# Reviewing nanobody substitutions against a DUF1579 protein

A loop tryptophan stands out among the acidic and hydrophobic residues of this site on the DUF1579 domain-containing protein from Methanosarcina. All structures and binding outcomes described here were computed, and none was measured.

Target sequence: MMLYSDVFMQERKVKVMDFTGEWHIYEMEQWDEDYFNMDVQAYIMIEPDNMGHFQFGLVYGDIDGRIVEYADGKRFEFTFEGNEECDHVFGSGWVKIKEKDVLEGEFRFHLGDSSTFLAMRAK

Starting nanobody (VHH): QVQLVESGGGVVQPGRSLRLSCAASGFISSIKYMGWYRQAPGKQRELVASIAIRSEKTNYADSVKGRFTISRDNSKNTMYLQMNSLKPEDTAVYYCATPGGASGGRYSYWGQGTQVTVSS

In silico complex, binder last:
Amino acid sequence: MMLYSDVFMQERKVKVMDFTGEWHIYEMEQWDEDYFNMDVQAYIMIEPDNMGHFQFGLVYGDIDGRIVEYADGKRFEFTFEGNEECDHVFGSGWVKIKEKDVLEGEFRFHLGDSSTFLAMRAK
Amino acid sequence: QVQLVESGGGVVQPGRSLRLSCAASGFISSIKYMGWYRQAPGKQRELVASIAIRSEKTNYADSVKGRFTISRDNSKNTMYLQMNSLKPEDTAVYYCATPGGASGGRYSYWGQGTQVTVSS
């Protein structure tokens, strides 16, 4: 018989496996670390309301997303809007949990480049 | 398309200075960031210094901090690398480059390189 505290433990476990939180980007397909960390430690932040933001290199973006169920697991799919050195940028992307505390994802810039990335949960 | 042309390389004695120039031409409105890279024989290419075009934020390799200064003249679309207190370890081919940006630029552009030799 599952106790009331066991239900809360399961809910916490689901939230810990959730996309929510700050993730530090440590690898990108298109750009090297000297670029993507040139301003701040590159990151993607996903908030409980499926909003968020990210920074890498000279790019800042605000995220608007949703969780989508696939046969092989959940993805957080999003659009974004922001700036690269005062120029407007926008596009789309996605992330999925690759393994505990590791995200895999992609940024796709409208009329720009695309890159996959790997990120690790900050703390 | 962007063209980058380096100049200012040469042979100098240790402790002396050189100033490298990188002239950019072509479709330069898409450039967000420029950098100096160097490659010594048998070594991997490494970043030396970089500058963001609008914010002018700079970044330097640890090995050159305090000795090298990157700067830019917006009126001439030219980037500079002032290299002071040169050491034999600074001997390399120096390249200027514009790595592809997130917006607008799908391609990295590289200059042909300019040789810097520090020896007595």

Residues are numbered sequentially along each chain, not by an antibody scheme. Every substitution was in the binder's recognition loops, CDR1 to CDR3. The starting design, which could not be placed reliably on the target, was the first running best.

## Design 1: I53T, A102V, R106G

Swapped into the running best, I53T in CDR2 with A102V and R106G in CDR3 left predicted binding about the same. The pose stayed uncertain, offering no contacts to interpret, and the starting design was retained.

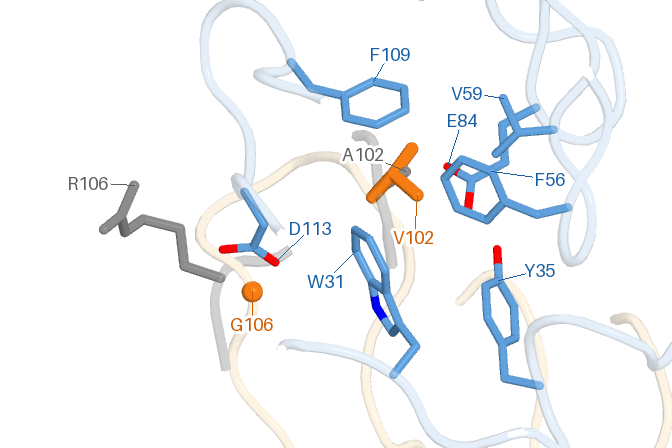
A102V and R106G (old side chains gray, new ones orange) are shown with target residues in blue, including W31, Y35 and F109. In every panel, a dashed line is a polar contact in that particular model; the discussion ignores those that don't recur across predictions.

## Design 2: K32M, R54E, G100Q, A102H

Compared with the running best, the K32M, R54E, G100Q and A102H design was predicted to bind more weakly and was dropped. CDR1 and CDR2 lost positive charge, perhaps unhelpful against an acidic target, but no dependable pose supported that inference.

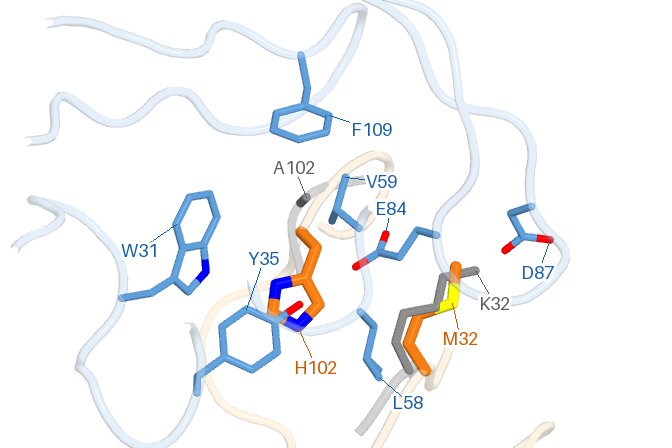
A102H and K32M are shown with target residues including W31, L58, E84 and D87.

## Design 3: K32D, R54K, G101L

Against the target, the K32D, R54K and G101L design was expected to perform worse than the running best. It reversed a CDR1 charge, conserved one in CDR2 and enlarged a CDR3 glycine. With its placement unresolved, the cause remained unknown, and it was set aside.

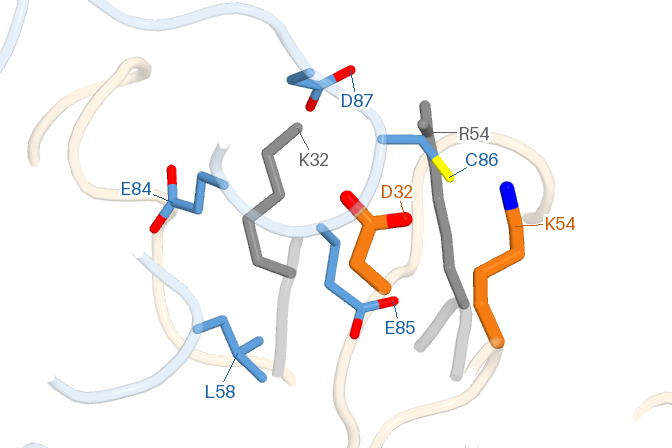
R54K and K32D appear with target L58, E84, E85, C86 and D87.

## Design 4: Y33R, G101P, S103R, G105P

When Y33R, G101P, S103R and G105P were applied, predicted binding went down, and none was kept. Arginines in CDR1 and CDR3 added positive charge, while two prolines restricted the CDR3 backbone. No credible pose emerged to show which mattered.

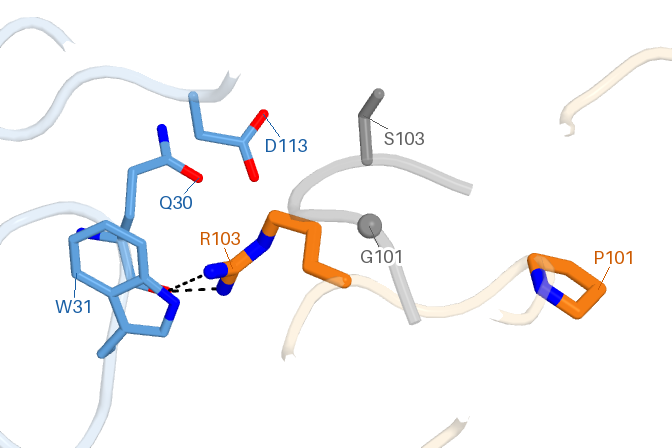
S103R and G101P are shown with target Q30, W31 and D113, with the old binder laid onto the new pose.

## Design 5: S55L, K57Y, G100S, A102D

S55L and K57Y in CDR2, with G100S and A102D in CDR3, were modelled as a probable impairment. The binder became more negative, but its position was again too uncertain to explain the result. The starting design remained the running best.

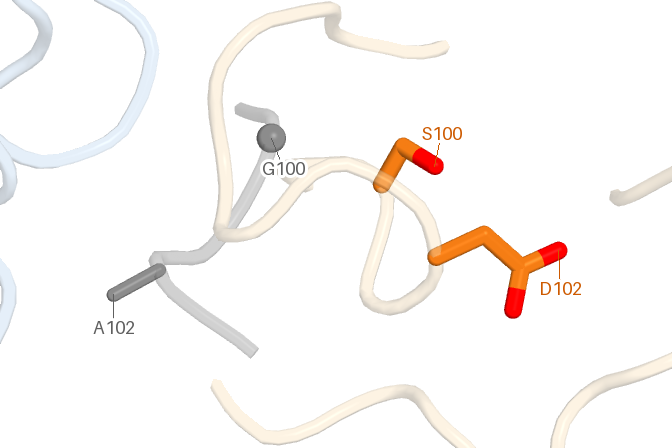
A102D and G100S are shown with the old binder laid onto the new pose and no target residue close enough to draw.

## Design 6: A102P, R106S

The A102P and R106S design was a keeper, predicted to bind better, and became the running best. A defined pose appeared. In CDR3, P102 nestled against target W31, Y35, V59, E84 and F109 and made a backbone-to-backbone hydrogen bond with target D113.

Proline's compact ring suits aromatic surfaces and may also have steadied the loop. Binder S106 had no lasting contact, but removing the arginine could have helped indirectly, so the credit belonged to the pair.

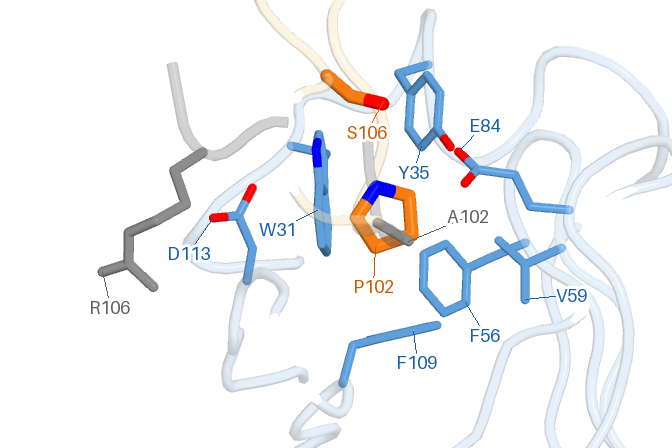
A102P and R106S are shown with target residues including W31, Y35, V59, F109 and D113.

## Design 7: P99R, G104R

Introduced into the running best, the CDR3 substitutions P99R and G104R impaired predicted binding and were not adopted. Binder P99 had made no stable contact, while G104 had hydrogen bonded to target L111, backbone to backbone. The pose became uncertain, possibly because replacing a proline and a glycine altered the loop's preferred shape in this background.

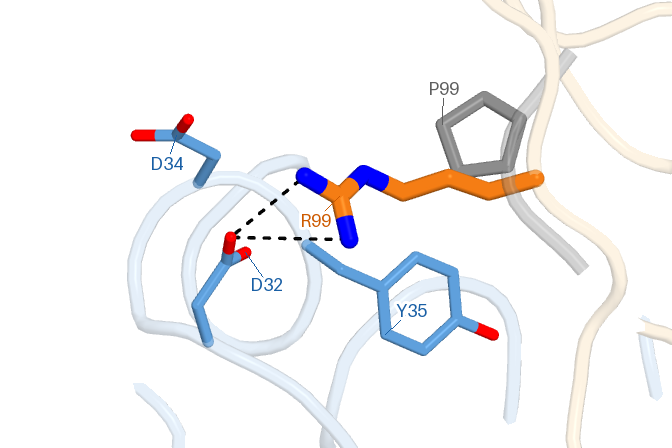
P99R appears with target D32, D34 and Y35.

## Design 8: K32H, A52F, P102F, S106L

Relative to the running best, the K32H, A52F, P102F and S106L design was predicted to bind far more weakly and was discarded. Binder K32 had lain against target E84 and formed a salt bridge with D87, while binder A52 had touched target E85.

No reliable pose survived. Histidine, being mostly neutral, would replace that salt bridge poorly, and phenylalanine may have been too large for the space around P102.

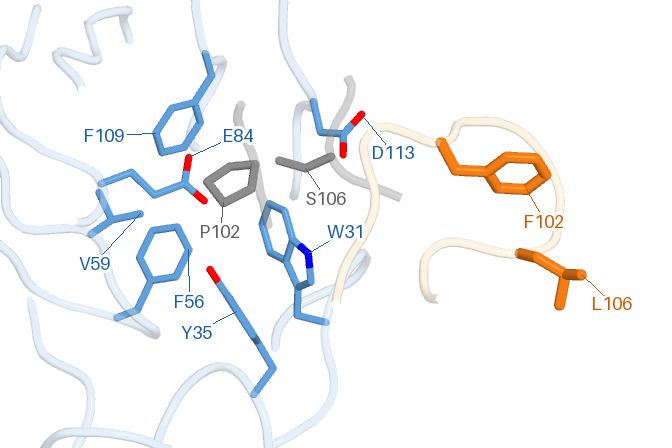
P102F and S106L are laid onto the earlier design's pose, with target residues including W31, Y35, V59 and F109.

## Design 9: A52V, P99R, G104R, S108D

The A52V, P99R, G104R and S108D design performed better than the running best in the predictions and replaced it. In CDR2, V52 rested on target L58, a hydrophobic match, where alanine had met E85. Binder R99 gained a salt bridge with target D32 and leaned against Y35.

Binder R104 only grazed target L111 and G112, without the earlier backbone bond, and position 108 still made no steady contact. Binder K57 gained a hydrogen bond to the target D39 backbone, while binder Y33 left target L58. The same two arginines had hurt in design 7, so A52V, S108D or both apparently changed how they were accommodated.

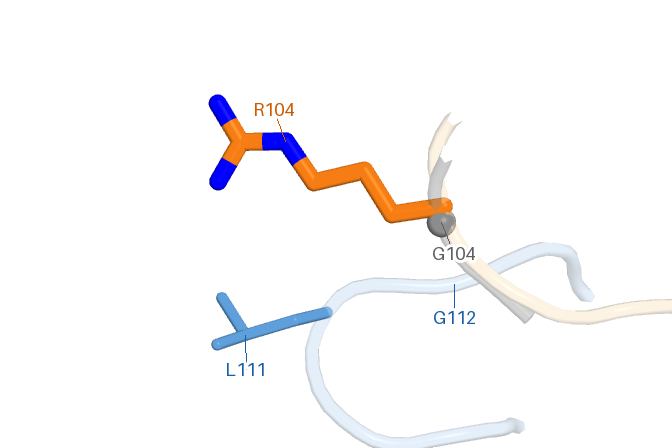
G104R is shown with target L111 and G112.

## Design 10: P102T, R104M

With P102T and R104M applied to CDR3, predicted binding fell sharply, and both were rejected. The design could no longer be placed reliably. Binder R104 had been marginal at the interface, so the likelier cause was putting a polar threonine where proline had met target W31, V59, E84 and F109.

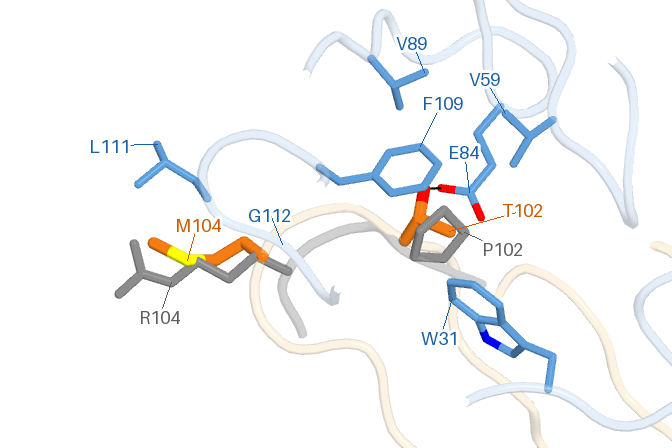
P102T and R104M appear with target residues including W31, V59, F109 and L111.

## Design 11: G101F, P102L

G101F with P102L was computed to be a large impairment and was not kept. Binder G101 had skimmed target W31, Y35, E84 and D113 beside the well-packed P102. Two bulky side chains may have overcrowded this part of CDR3, although the new pose was too doubtful to confirm it.

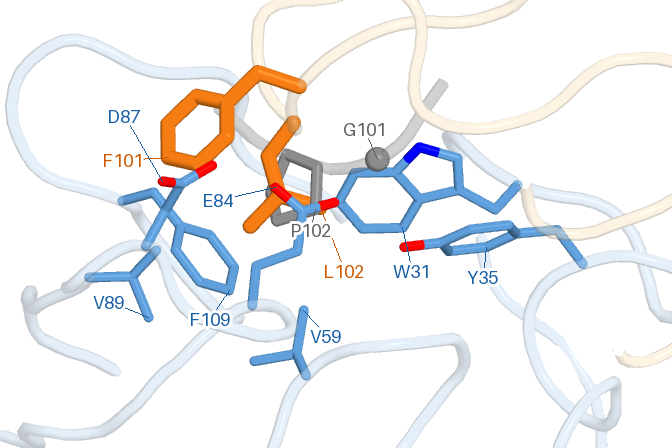
P102L and G101F are shown with target residues including W31, Y35, E84 and F109.

## Design 12: Y33F, N59D, G100V

The Y33F, N59D and G100V design was one to drop, with far worse predicted binding. In CDR1, Y33 had rested on target M38, whose backbone hydrogen bonded with N59 of CDR2. The backbone of binder G100 had bonded to target W31.

The defined pose was lost. Aspartate may have been repelled by nearby acids, or valine may have distorted CDR3, but neither could be separated from the loss of the tyrosine hydroxyl.

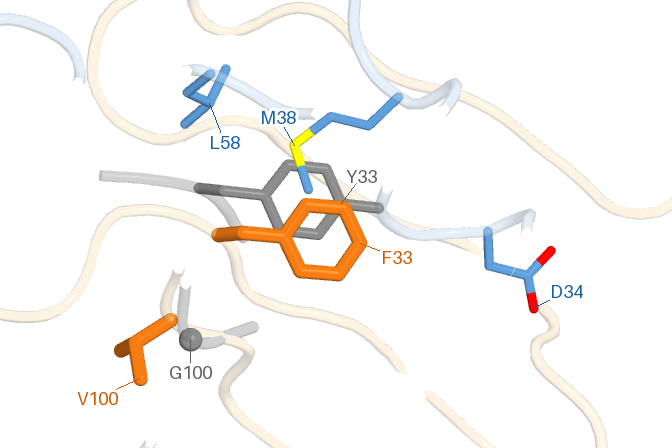
Y33F and G100V appear with target D34, M38 and L58.

## Design 13: I53T, P102V, R104E

Placed in the running best, I53T, P102V and R104E weakened predicted binding and were not carried forward. Binder V102 kept proline's packing partners and its bond with target D113, and added a backbone hydrogen bond to E84. Neither T53 nor E104 engaged the target steadily.

Binder V52 and S55 gained contacts with target E85, as did binder S106 with target D113. However, binder K32 left target E85, and the hydrogen bonds from binder G100 and S103 to target W31 and E84, respectively, disappeared. Valine seemed to fit, so lost rigidity or the new negative charge may have been the cost.

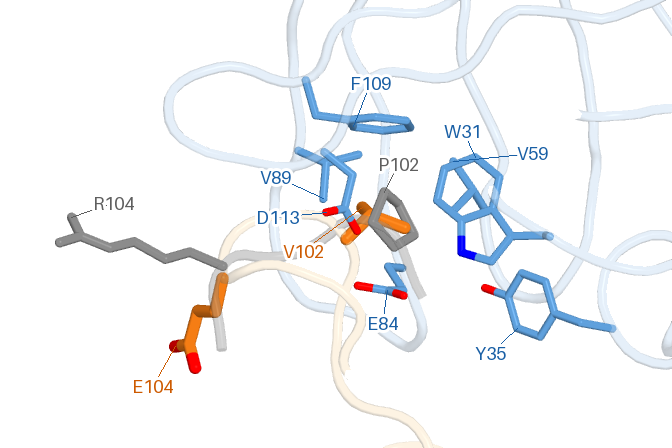
P102V and R104E are shown with target residues including W31, V59, E84 and F109.

## Design 14: R99P, G100P, P102A, D108S

Set against the running best, the R99P, G100P, P102A and D108S design was predicted to bind much more weakly and was dropped. Its placement was unresolved. CDR3 had lost the arginine that paired with target D32 and the ring that met W31 and F109. Consecutive prolines may also have prevented the backbone bond from position 100 to target W31.

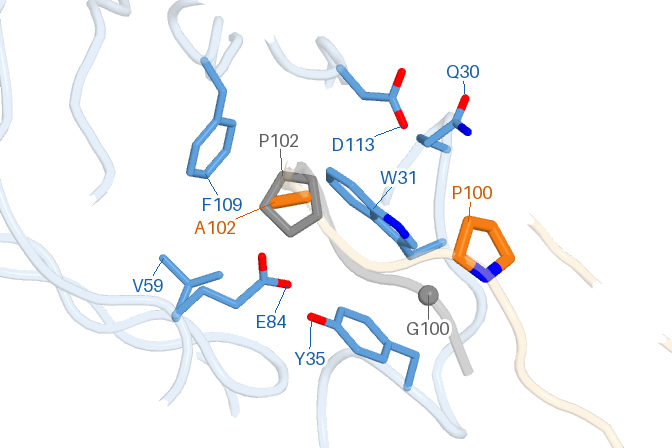
P102A and G100P appear with target residues including Q30, W31, Y35 and F109.

## Design 15: V52A, R99P, P102A, Y107P

The V52A, R99P, P102A and Y107P design was expected to perform far worse than the running best and was rejected. Binder A102 still met target W31 and F109 and hydrogen bonded through its backbone to E84 and D113, but no longer reached V59. Binder A52 only brushed target L58 and E85, P99 lost arginine's contacts with target D32 and Y35, and position 107 remained unengaged.

Binder Y33 and R54 picked up contacts, while K32 and K57 gave some up. Thinner packing and the missing salt bridge plausibly outweighed the gains.

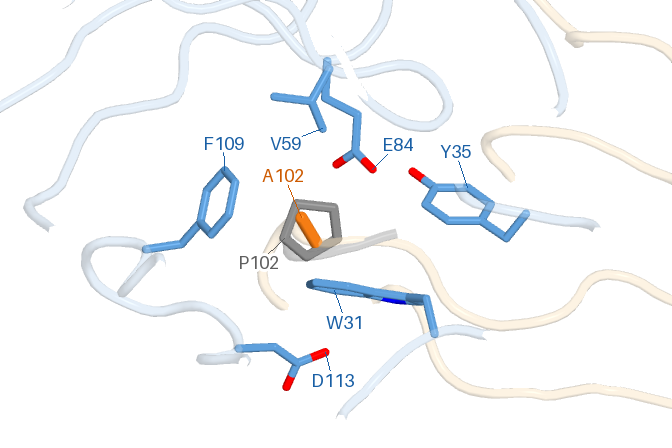
P102A is shown with target W31, Y35, V59, E84, F109 and D113.

## Design 16: K32R, R99P, S103R

When K32R, R99P and S103R were applied, modelled binding declined, and the running best stood. Binder R32 kept the salt bridge with target D87 and contact with E85, but left E84. Binder R103 traded serine's hydrogen bond to target E84 for packing against E84, D87 and V89 and its own salt bridge with D87.

Binder P99 merely grazed target Y35, and the salt bridges from positions 99 and 57 to target D32 and D39 were gone. Concentrating charge on one aspartate apparently did not make up for leaving the others.

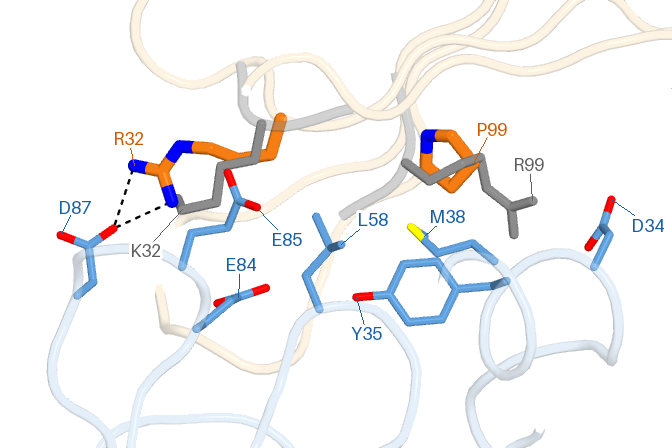
K32R and R99P appear with target residues including Y35, E84, E85 and D87.

## Design 17: I28T, S103G

I28T with S103G was predicted to be a wash, leaving the running best unchanged. Position 28 in CDR1 had no stable contact either way. Binder G103 lost serine's hydrogen bond and only skimmed target E84 and G112, but binder K32 gained a salt bridge with E84, which may have compensated.

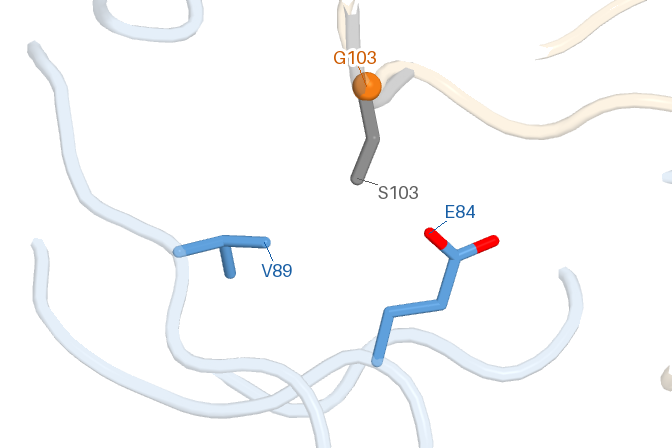
S103G is shown with target E84 and V89.

## Design 18: Y33W, S103G, Y107G

The Y33W, S103G and Y107G design was kept as the new running best, with better predicted binding. In CDR1, W33 lay against target M38 as tyrosine had, offering the methionine a broader aromatic face. In CDR3, G103 lightly touched target E84, L111 and G112, and position 107 still had no steady partner.

Framework Y37 gained a hydrogen bond to target D34, while binder R54 and P102 lost packing with target C86 and E84, respectively. S103G had brought no gain in design 17, which pointed toward Y33W or Y107G without isolating either.

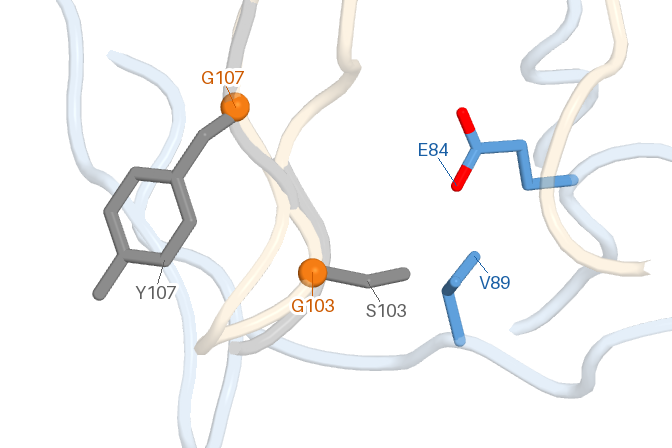
S103G and Y107G appear with target E84 and V89.

## The overall best design

Design 18 was the overall best, carrying Y33W, A52V, P99R, A102P, S103G, G104R, R106S, Y107G and S108D. It was predicted to bind far better than the start, with moderate confidence in its interface.

Final sequence: QVQLVESGGGVVQPGRSLRLSCAASGFISSIKWMGWYRQAPGKQRELVASIVIRSEKTNYADSVKGRFTISRDNSKNTMYLQMNSLKPEDTAVYYCATRGGPGRGSGDYWGQGTQVTVSS

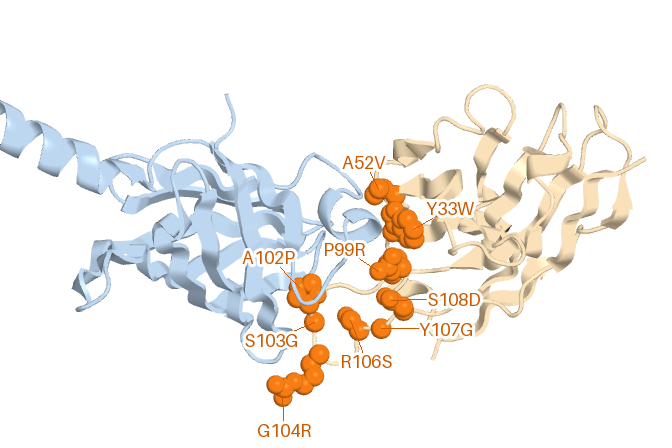
The final complex shows the target in pale blue and the binder in pale orange, with side chains that differ from the start as orange spheres.

## What this target wants from a binder

The predictions favored a compact CDR3 anchor, with proline at 102 against target W31, V59 and F109. Backbone hydrogen bonds from binder G100, P102 and R104 reached target W31, D113 and L111, respectively. Every design that replaced P102, G100 or G101 fared worse, though always alongside other substitutions.

Around that anchor, they favored basic side chains spread across the acidic surface: binder K32 at target D87, R99 at D32, R54 against E85 and K57 at the D39 backbone. An aromatic residue at binder position 33 covered target M38, valine at 52 met L58, and framework Y37 and L47 contacted target D34.

The predictions argued against bulky or polar residues at 102, shrinking it to alanine, filling in the two preceding glycines, and giving up K32 or an established R99 salt bridge. Positive charge alone was not enough, since the arginines at 99 and 104 were favored only once A52V and S108D accompanied them.